# Recognition of profilin by a helical minibinder

An isoleucine on a strand of rosid profilin, a small actin-binding protein, offered a partner both a nonpolar side chain and a backbone open to hydrogen bonding. A 94-residue minibinder lay across it with its first and third helices.

Target sequence: MSWQTYVDDHLMCDIDGHHLTSAAIVGHDGSVWAQSSNFPQFKPEEIAAIMKDFEEPGSLAPTGLHLGGTKYMVIQGEPGAVIRGKKGSGGVTVKKTGQALIFGIYDEPLTPGQCNMIVERLGDYLIDQGL

Starting binder: SLAEIERLKNELFDLFYRIDRLAERATPETVYDIIRMVREAKRLVRRIQRLLAAEPPSRIVRYKAKIVAGAEGEADELLAELEALAEEFRRASQ

Predicted starting complex, target first:
């Protein structure tokens, strides 16, 4: 299964008639393995800051999670594994695996819980595969 | 308790959502109501911080404390922005 298939079929999947706004699988160094066509163009320093939070949990909280120039308030997470951010009616979930970061961006009517489930279950699967 | 902390966190972030929506369309008639909502968010922050201080130290408690401190910073910035906007509205009416 290709990385683009994971994005298209497992991240951008239909959930009760709705979908994530955009999604991507990105290496820890910021290299894009696959992304939905509308995933925001992000900067390397944004990925580096996210990786720092995974190493030093909570480091993003004072300044927010920035992705593609959008700032998300960090509202939740699992130290070293998951960061969850919120912006207005939408948000972002970032799941860390051994080799990658899985991003899901959502907005209403998709809920934060649905976004978390989609992103984190793929992340758990990839971790189980040694990735 | 951690359950009460989580409930209050949900209330806090729901309040931020409502504040963000209103602040996008702030008017001279609404801006002080929005400021009041931001002050309510700060009261929730302080209540959550007291509950966290009562929990046994742990990695997850320290992490949650950082999240709530970040929300406090957001509220402070938003309050400053709204007070500046209210002043701008006041000057425009002169």
């Amino acid at each position: 299964m290709s990385w683009q298939t994971y994005v298209d079929d497992h991240l951008m999947c239909d959930i009760d008639g709705h979908h994530l706004t955009s999604a991507a699988i990105v290496g820890h160094d910021g290299s894009v393995w696959a992304q939905s066509s509308n995933f925001p163009q992000f900067k390397p320093e944004e990925i580096a800051a996210i990786m720092k939070d995974f190493e030093e949990p909570g480091s993003l909280a004072p300044t927010g999670l920035h992705l593609g120039g959008t700032k998300y308030m960090v509202i939740q997470g699992e130290p070293g594994a998951v960061i969850r951010g919120k912006k207005g009616s939408g948000g972002v979930t970032v799941k860390k695996t051994g080799q990658a970061l899985i991003f899901g961006i959502y907005d209403e009517p998709l809920t934060p819980g649905q976004c978390n489930m989609i992103v984190e279950r793929l992340g758990d699967y990839l971790i189980d595969q040694g990735l | 308790s951690l359950a009460e902390i989580e409930r209050l966190k949900n209330e806090l972030f729901d309040l931020f959502y409502r504040i963000d929506r209103l602040a996008e369309r702030a008017t001279p008639e609404t801006v002080y109501d929005i400021i009041r909502m931001v002050r309510e968010a700060k009261r929730l922050v302080r209540r959550i911080q007291r509950l966290l201080a009562a929990e046994p130290p742990s990695r997850i408690v320290r992490y949650k404390a950082k999240i709530v401190a970040g929300a406090e910073g957001e509220a402070d910035e938003l309050l400053a922005e709204l007070e500046a906007l209210a002043e701008e509205f006041r000057r425009a009416s002169q």

All structures and outcomes here were computed, and none was confirmed by experiment.

## The central strand and its flanking loops

In round 1, the E6F+I67V variant seemed, by prediction, to bind far less strongly than the starting design. Binder Glu6 had hydrogen-bonded to target Gln76, and binder Ile67 had rested against target Val74 and Ile75. The variant could not be placed reliably. Phenylalanine cannot make that hydrogen bond and valine has less reach, so either mutation may have been responsible.

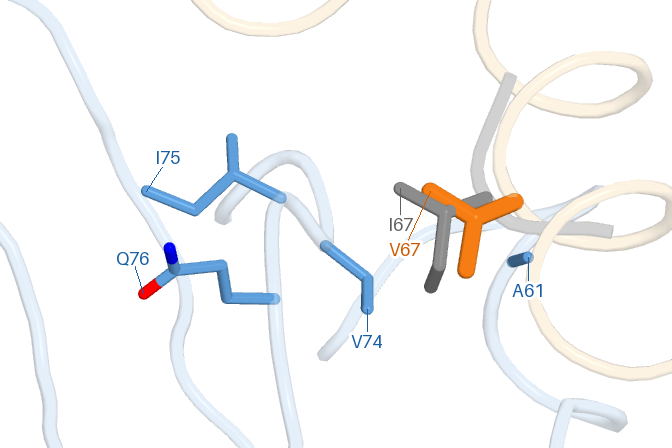
I67V is shown with the old side chain in gray, the new one in orange, and target Ala61, Val74, Ile75 and Gln76 in blue. Each close-up shows one of several predicted models, with close polar atoms joined by dashes; some don't hold up in repeat predictions, and the text doesn't count them.

In the Y17D+K66N variant of round 2, the predicted hold was stronger, and it became the running best. Binder Tyr17 had contacted target Gly88, Ser89 and Glu108, whereas the aspartate formed a salt bridge with target Lys86. Binder Asn66 hydrogen-bonded to the target backbone at Gly58, where lysine had used Pro57, and also touched target Pro62. Charge pairing and a shorter, less flexible side chain may have outweighed the lost bridge between binder Glu74 and target Lys71.

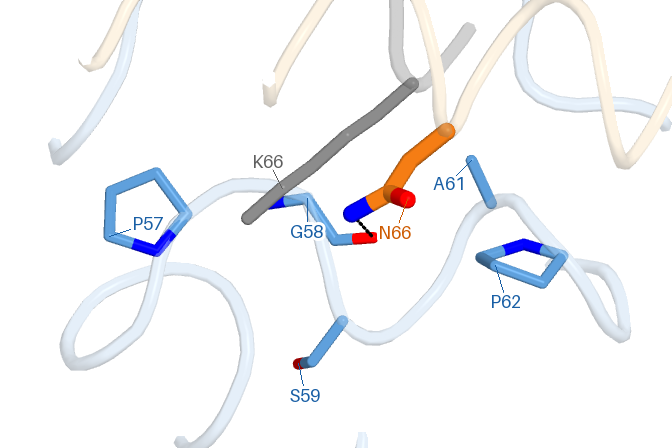
K66N is shown beside target Pro57, Gly58 and Pro62.

With F13I+Y63H in place, the round 3 binder was predicted to fall far below the running best. Binder Phe13 had covered target Met73 and Ile75, while binder Tyr63 had lain among the target's loop prolines and glycines. No dependable arrangement emerged, perhaps because the smaller replacements offered less packing surface.

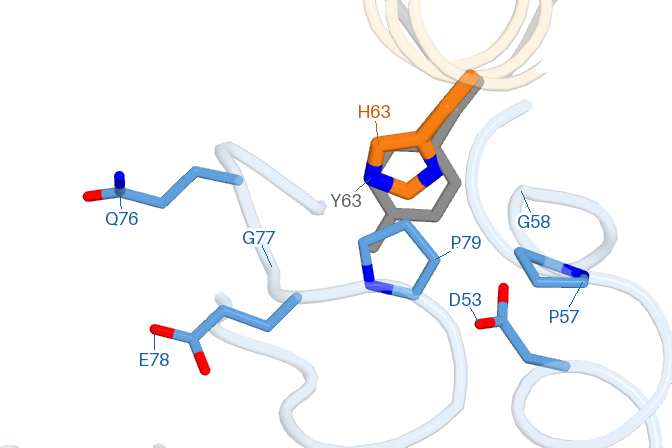
Y63H is shown among target Pro57, Gly58, Gly77 and Pro79.

## Along the third helix

For V61I+G73N, in round 4, predicted binding was higher, and both mutations were carried forward. Binder position 61 made no lasting target contact with either side chain. Binder Asn73 supplied an amide that hydrogen-bonded to the backbone of target Pro62, and binder Glu74 regained its bridge to target Lys71. G73N was thus the likelier contributor, although it was not tested alone.

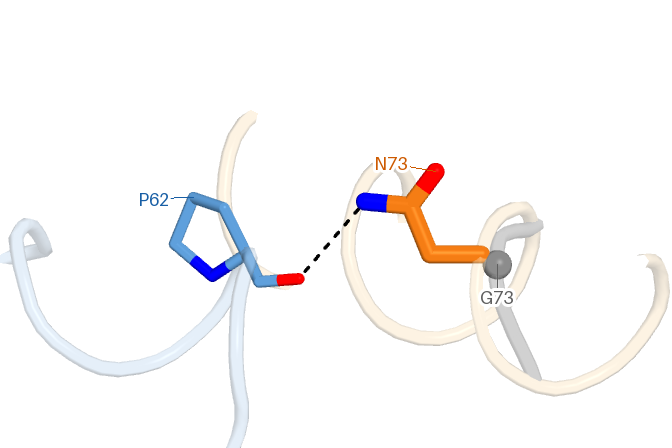
G73N is shown next to target Pro62.

In round 5, the I67H+N74-bearing variant, I67H+E74N, appeared to bind more strongly in the model and became the running best. Binder His67 kept the packing against target Val74, Ile75 and Gln76 and added a hydrogen bond to the Ile75 backbone. A ring that can both pack and bond plausibly suited this exposed strand.

Binder Asn74 stayed against target Met73 but gave up the salt bridge, and binder Asn73 lost its bond to target Pro62. Meanwhile, binder Phe13 exchanged target Met73 for Gln76, Lys86 and Pro112, so the gain may have reflected a wider adjustment.

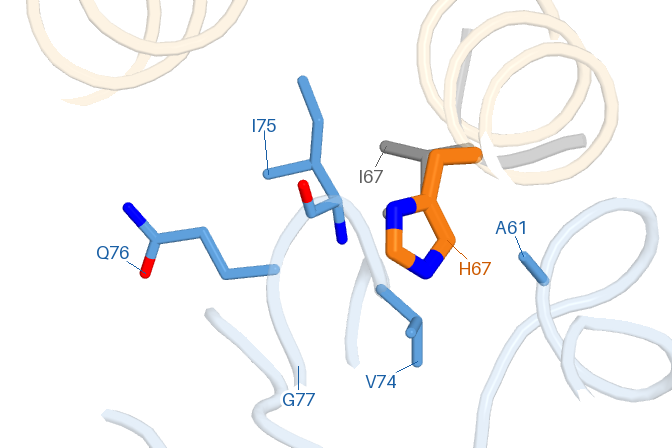
I67H is shown along target Val74, Ile75 and Gln76.

In round 6, the Y63S+N66Y variant had a far weaker predicted hold. Binder Tyr63 had packed against target Pro57, Gly58 and Pro79 and bonded to the target backbone at Gly77 and Glu78. Serine probably could not span these loops, and tyrosine may have crowded the space used by binder Asn66, but the variant's placement was too uncertain to tell.

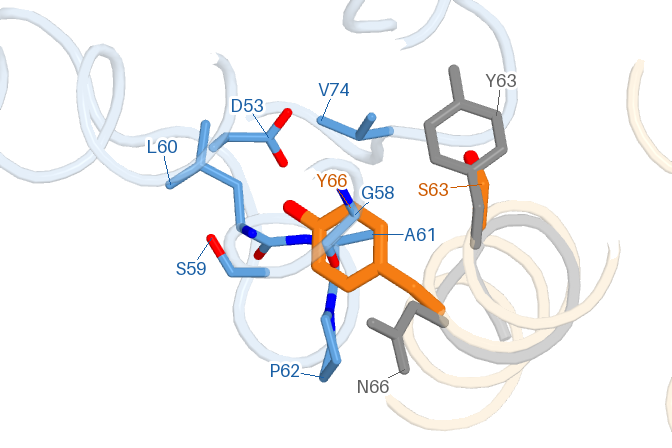
N66Y and Y63S are shown near target Gly58, Ser59 and Pro62, with the variant laid onto the earlier design's pose.

## Around target Met73 and Lys86

With D20S+G70I in place, the round 7 binder greatly underperformed the running best in the prediction and had no well-defined position. Serine removed the charge with which binder Asp20 had paired with target Lys86. Binder Gly70 had only grazed target Ala61, Pro62 and Met73, possibly across a gap too narrow for a branched side chain.

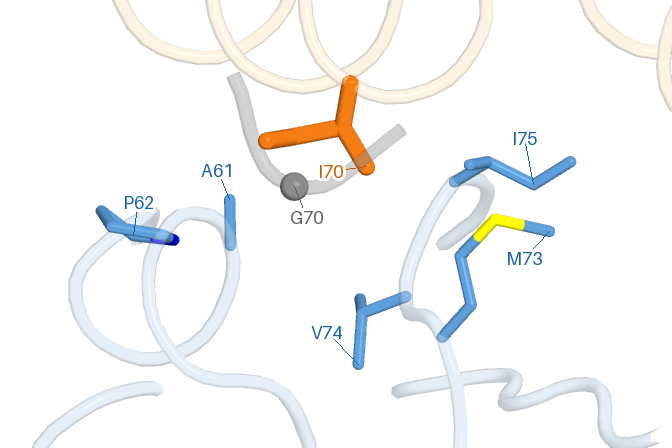
G70I is shown facing target Ala61, Pro62 and Met73.

For H67Q+G70W, in round 8, computed binding was much lower, and no trustworthy complex resulted. Glutamine could still hydrogen-bond in principle, but lacked the ring that binder His67 had laid on the target strand. Tryptophan in place of binder Gly70 may also have pushed the helix away.

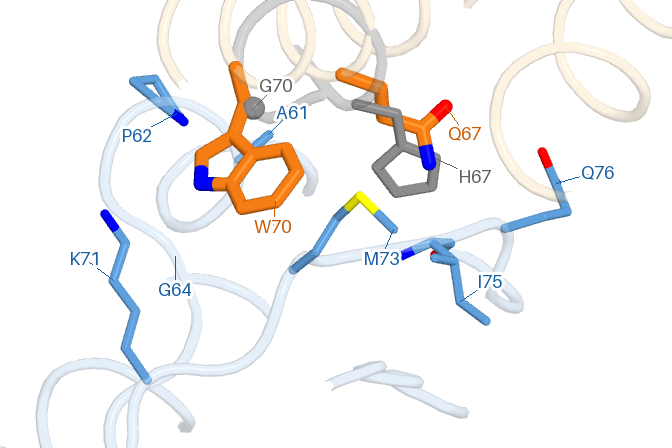
G70W and H67Q are shown with target Pro62, Met73, Ile75 and Gln76.

The D20N+N73W variant of round 9 was predicted to bind far less strongly than the running best. Binder Asn20 bonded to the backbone of target Gly88, replacing the salt bridge to target Lys86. Binder Trp73 leaned on target Lys71, to which the asparagine had hydrogen-bonded. Both lysines thus lost a polar partner, and the new contacts apparently did not compensate.

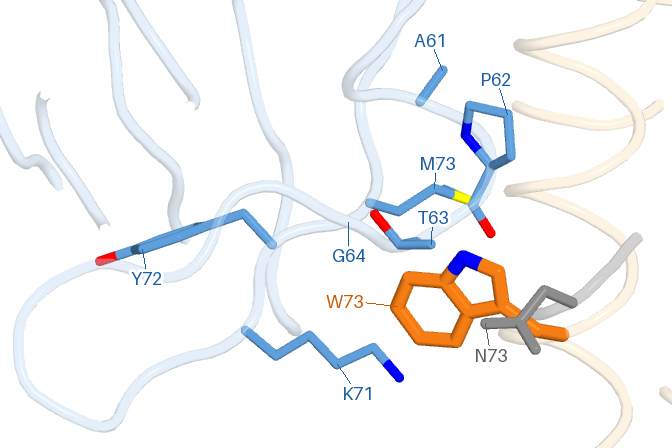
N73W is shown near target Pro62, Lys71 and Met73.

## The aromatic contacts and their neighbours

In the D17L+Y63G variant of round 10, the modelled hold was weaker. Binder Leu17 still touched target Lys86 but could not pair with its charge, and binder Gly63 merely brushed target Pro57 and Gly58. New hydrogen bonds, including binder Asn10 to target Gln76 and binder Arg59 to the backbone of target Glu55, may have softened the loss.

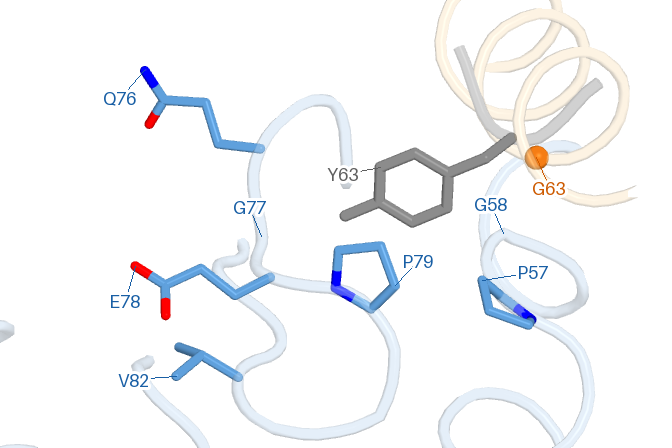
Y63G is shown among target Pro57, Gly58, Glu78 and Pro79.

With F13Q+G70F, the round 11 binder was predicted to trail the running best by a wide margin. Glutamine removed the ring that had met target Ile75, Gln76, Lys86 and Pro112, while phenylalanine added bulk at binder position 70. Lost packing and crowding were both plausible, but no reliable structure distinguished them.

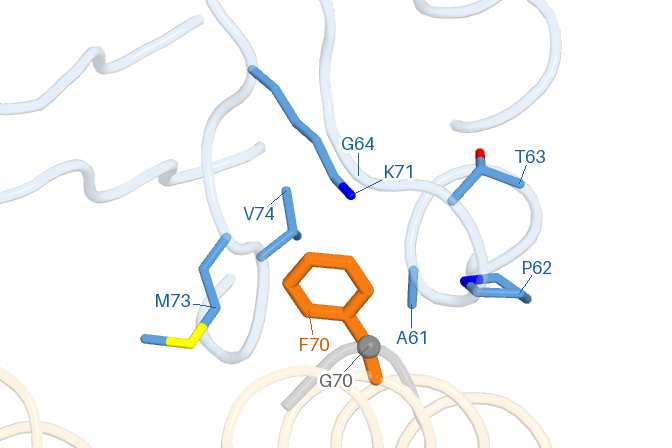
G70F is shown opposite target Ala61, Pro62 and Met73.

For Y63N+N74M, in round 12, expected binding was far lower. Binder Met74 touched target Met73, as asparagine had. Binder Asn63 reached target Pro57 and Gly58 but no longer the loop from Gly77 to Pro79, suggesting that it was too short to join the two. Binder Asp20 also lost its bridge to target Lys86.

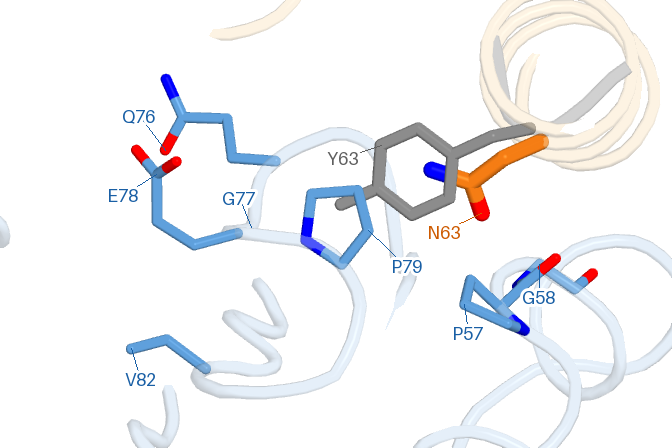
Y63N is shown with target Pro57, Gly58, Gly77 and Pro79.

## Along the first helix

In round 13, the L12P+R21M variant seemed to bind much less strongly in the model. Binder Leu12 had touched target Ile75, and binder Arg21 had formed a salt bridge with target Glu108. Neither replacement kept a stable contact. Proline, which lacks a backbone amide hydrogen, may also have distorted the helix, consistent with binder Lys9 losing its bond to target Ile75.

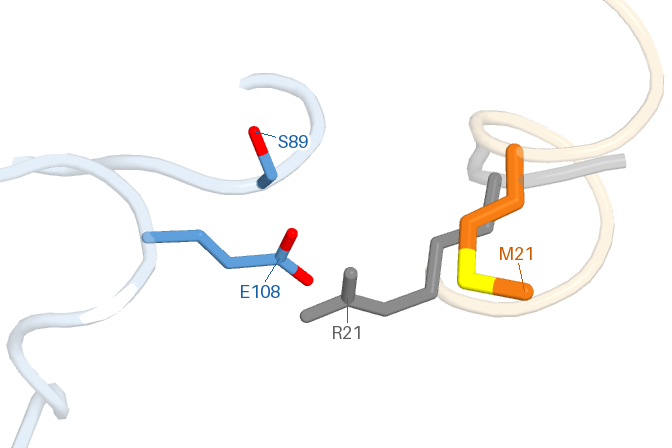
R21M is shown beside target Ser89 and Glu108.

In the F13G+H67L variant of round 14, the predicted hold was weaker. Binder Gly13 retained only a faint contact with target Lys86, and binder Asp20 lost its bridge to that lysine. Binder Leu67 kept the strand packing and reached target Ala61, but could not bond to the backbone. The contacts did not clearly explain why this pair cost less than the earlier pairs that replaced binder Phe13.

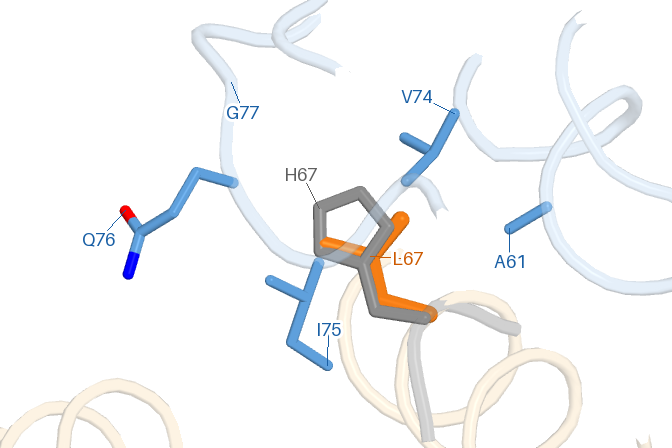
H67L is shown against target Ala61, Val74, Ile75 and Gln76.

## The middle and margins of the third helix

With N66K+H67I in place, the round 15 binder was computed to perform far worse than the running best. Both mutations restored starting residues. Binder Lys66 returned its hydrogen bond to target Pro57, and binder Ile67 packed against target Val74 and Ile75 without a backbone bond. Binder Phe13 also slipped back to target Met73, suggesting that the polar pair had helped seat the neighbouring helix.

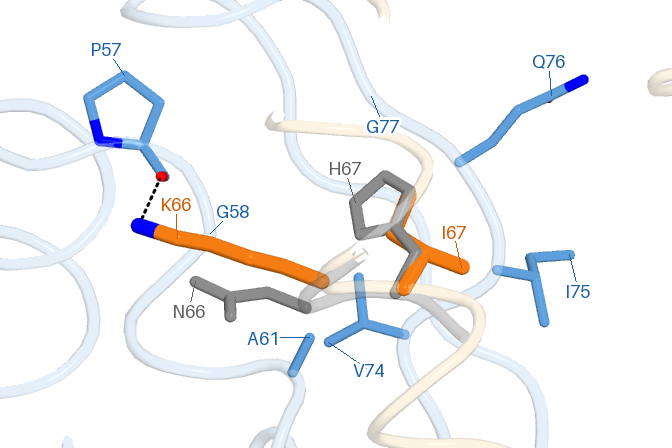
H67I and N66K are shown with target Pro57, Gly58, Val74 and Ile75.

For I60K+E77F, in round 16, predicted binding was much lower. Binder Ile60 had scarcely reached target Pro79, whereas binder Glu77 had formed a salt bridge with target Lys71. Neither new residue held a contact, and binder Phe13 again retreated to target Met73. The lost charge pair was the likelier cause, though the lysine may have contributed.

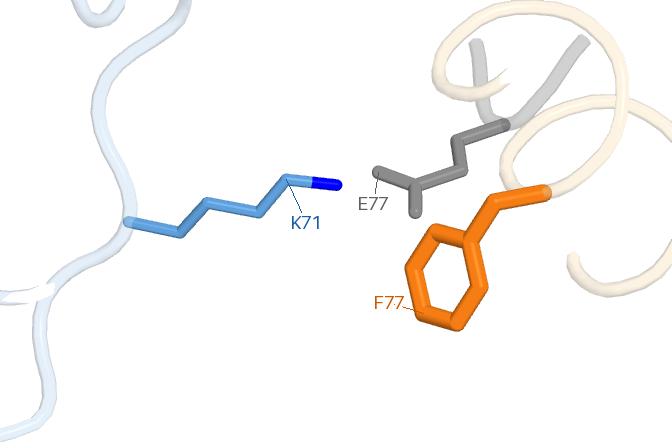
E77F is shown next to target Lys71.

## The whole interface

The best design came from round 5 and carried Y17D+V61I+K66N+I67H+G73N+E74N. It was predicted to bind far better than the starting design, with a confidently modelled interface.

Final binder: SLAEIERLKNELFDLFDRIDRLAERATPETVYDIIRMVREAKRLVRRIQRLLAAEPPSRIIRYKANHVAGAENNADELLAELEALAEEFRRASQ

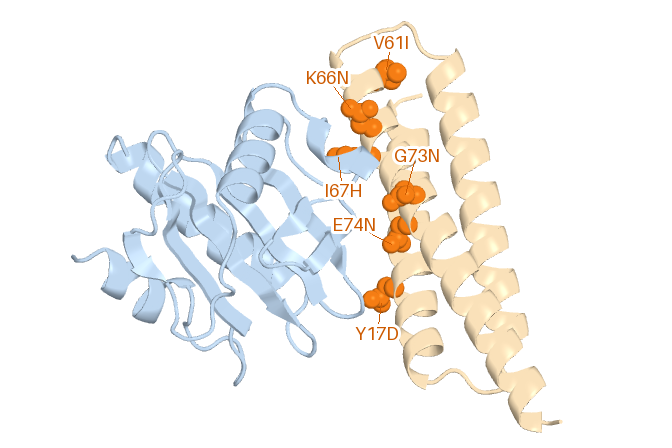
The final complex is shown with the target in pale blue, the binder in pale orange, and side chains that differ from the start as orange spheres.

Because mutations came in pairs, preferences at single positions remained inferences. The predictions favored aromatic packing from binder Phe13 over target Ile75 and from binder Tyr63 between the target loops, supported by nonpolar binder Leu12 and Phe16. They also favored side chains that hydrogen-bonded to exposed target backbone, namely binder Lys9, Asn66 and His67. Around these, they favored complementary polar partners: binder Asp17 and Asp20 for target Lys86, binder Arg21 for target Glu108, and binder Asn73 and Glu77 for target Lys71.

The predictions argued against bulk at binder position 70, smaller residues at binder positions 13 and 63, and proline in the first helix. Removing a salt bridge generally accompanied weaker predicted binding too, except at binder position 74, where neutral asparagine was accepted while binder Glu77 still paired with target Lys71.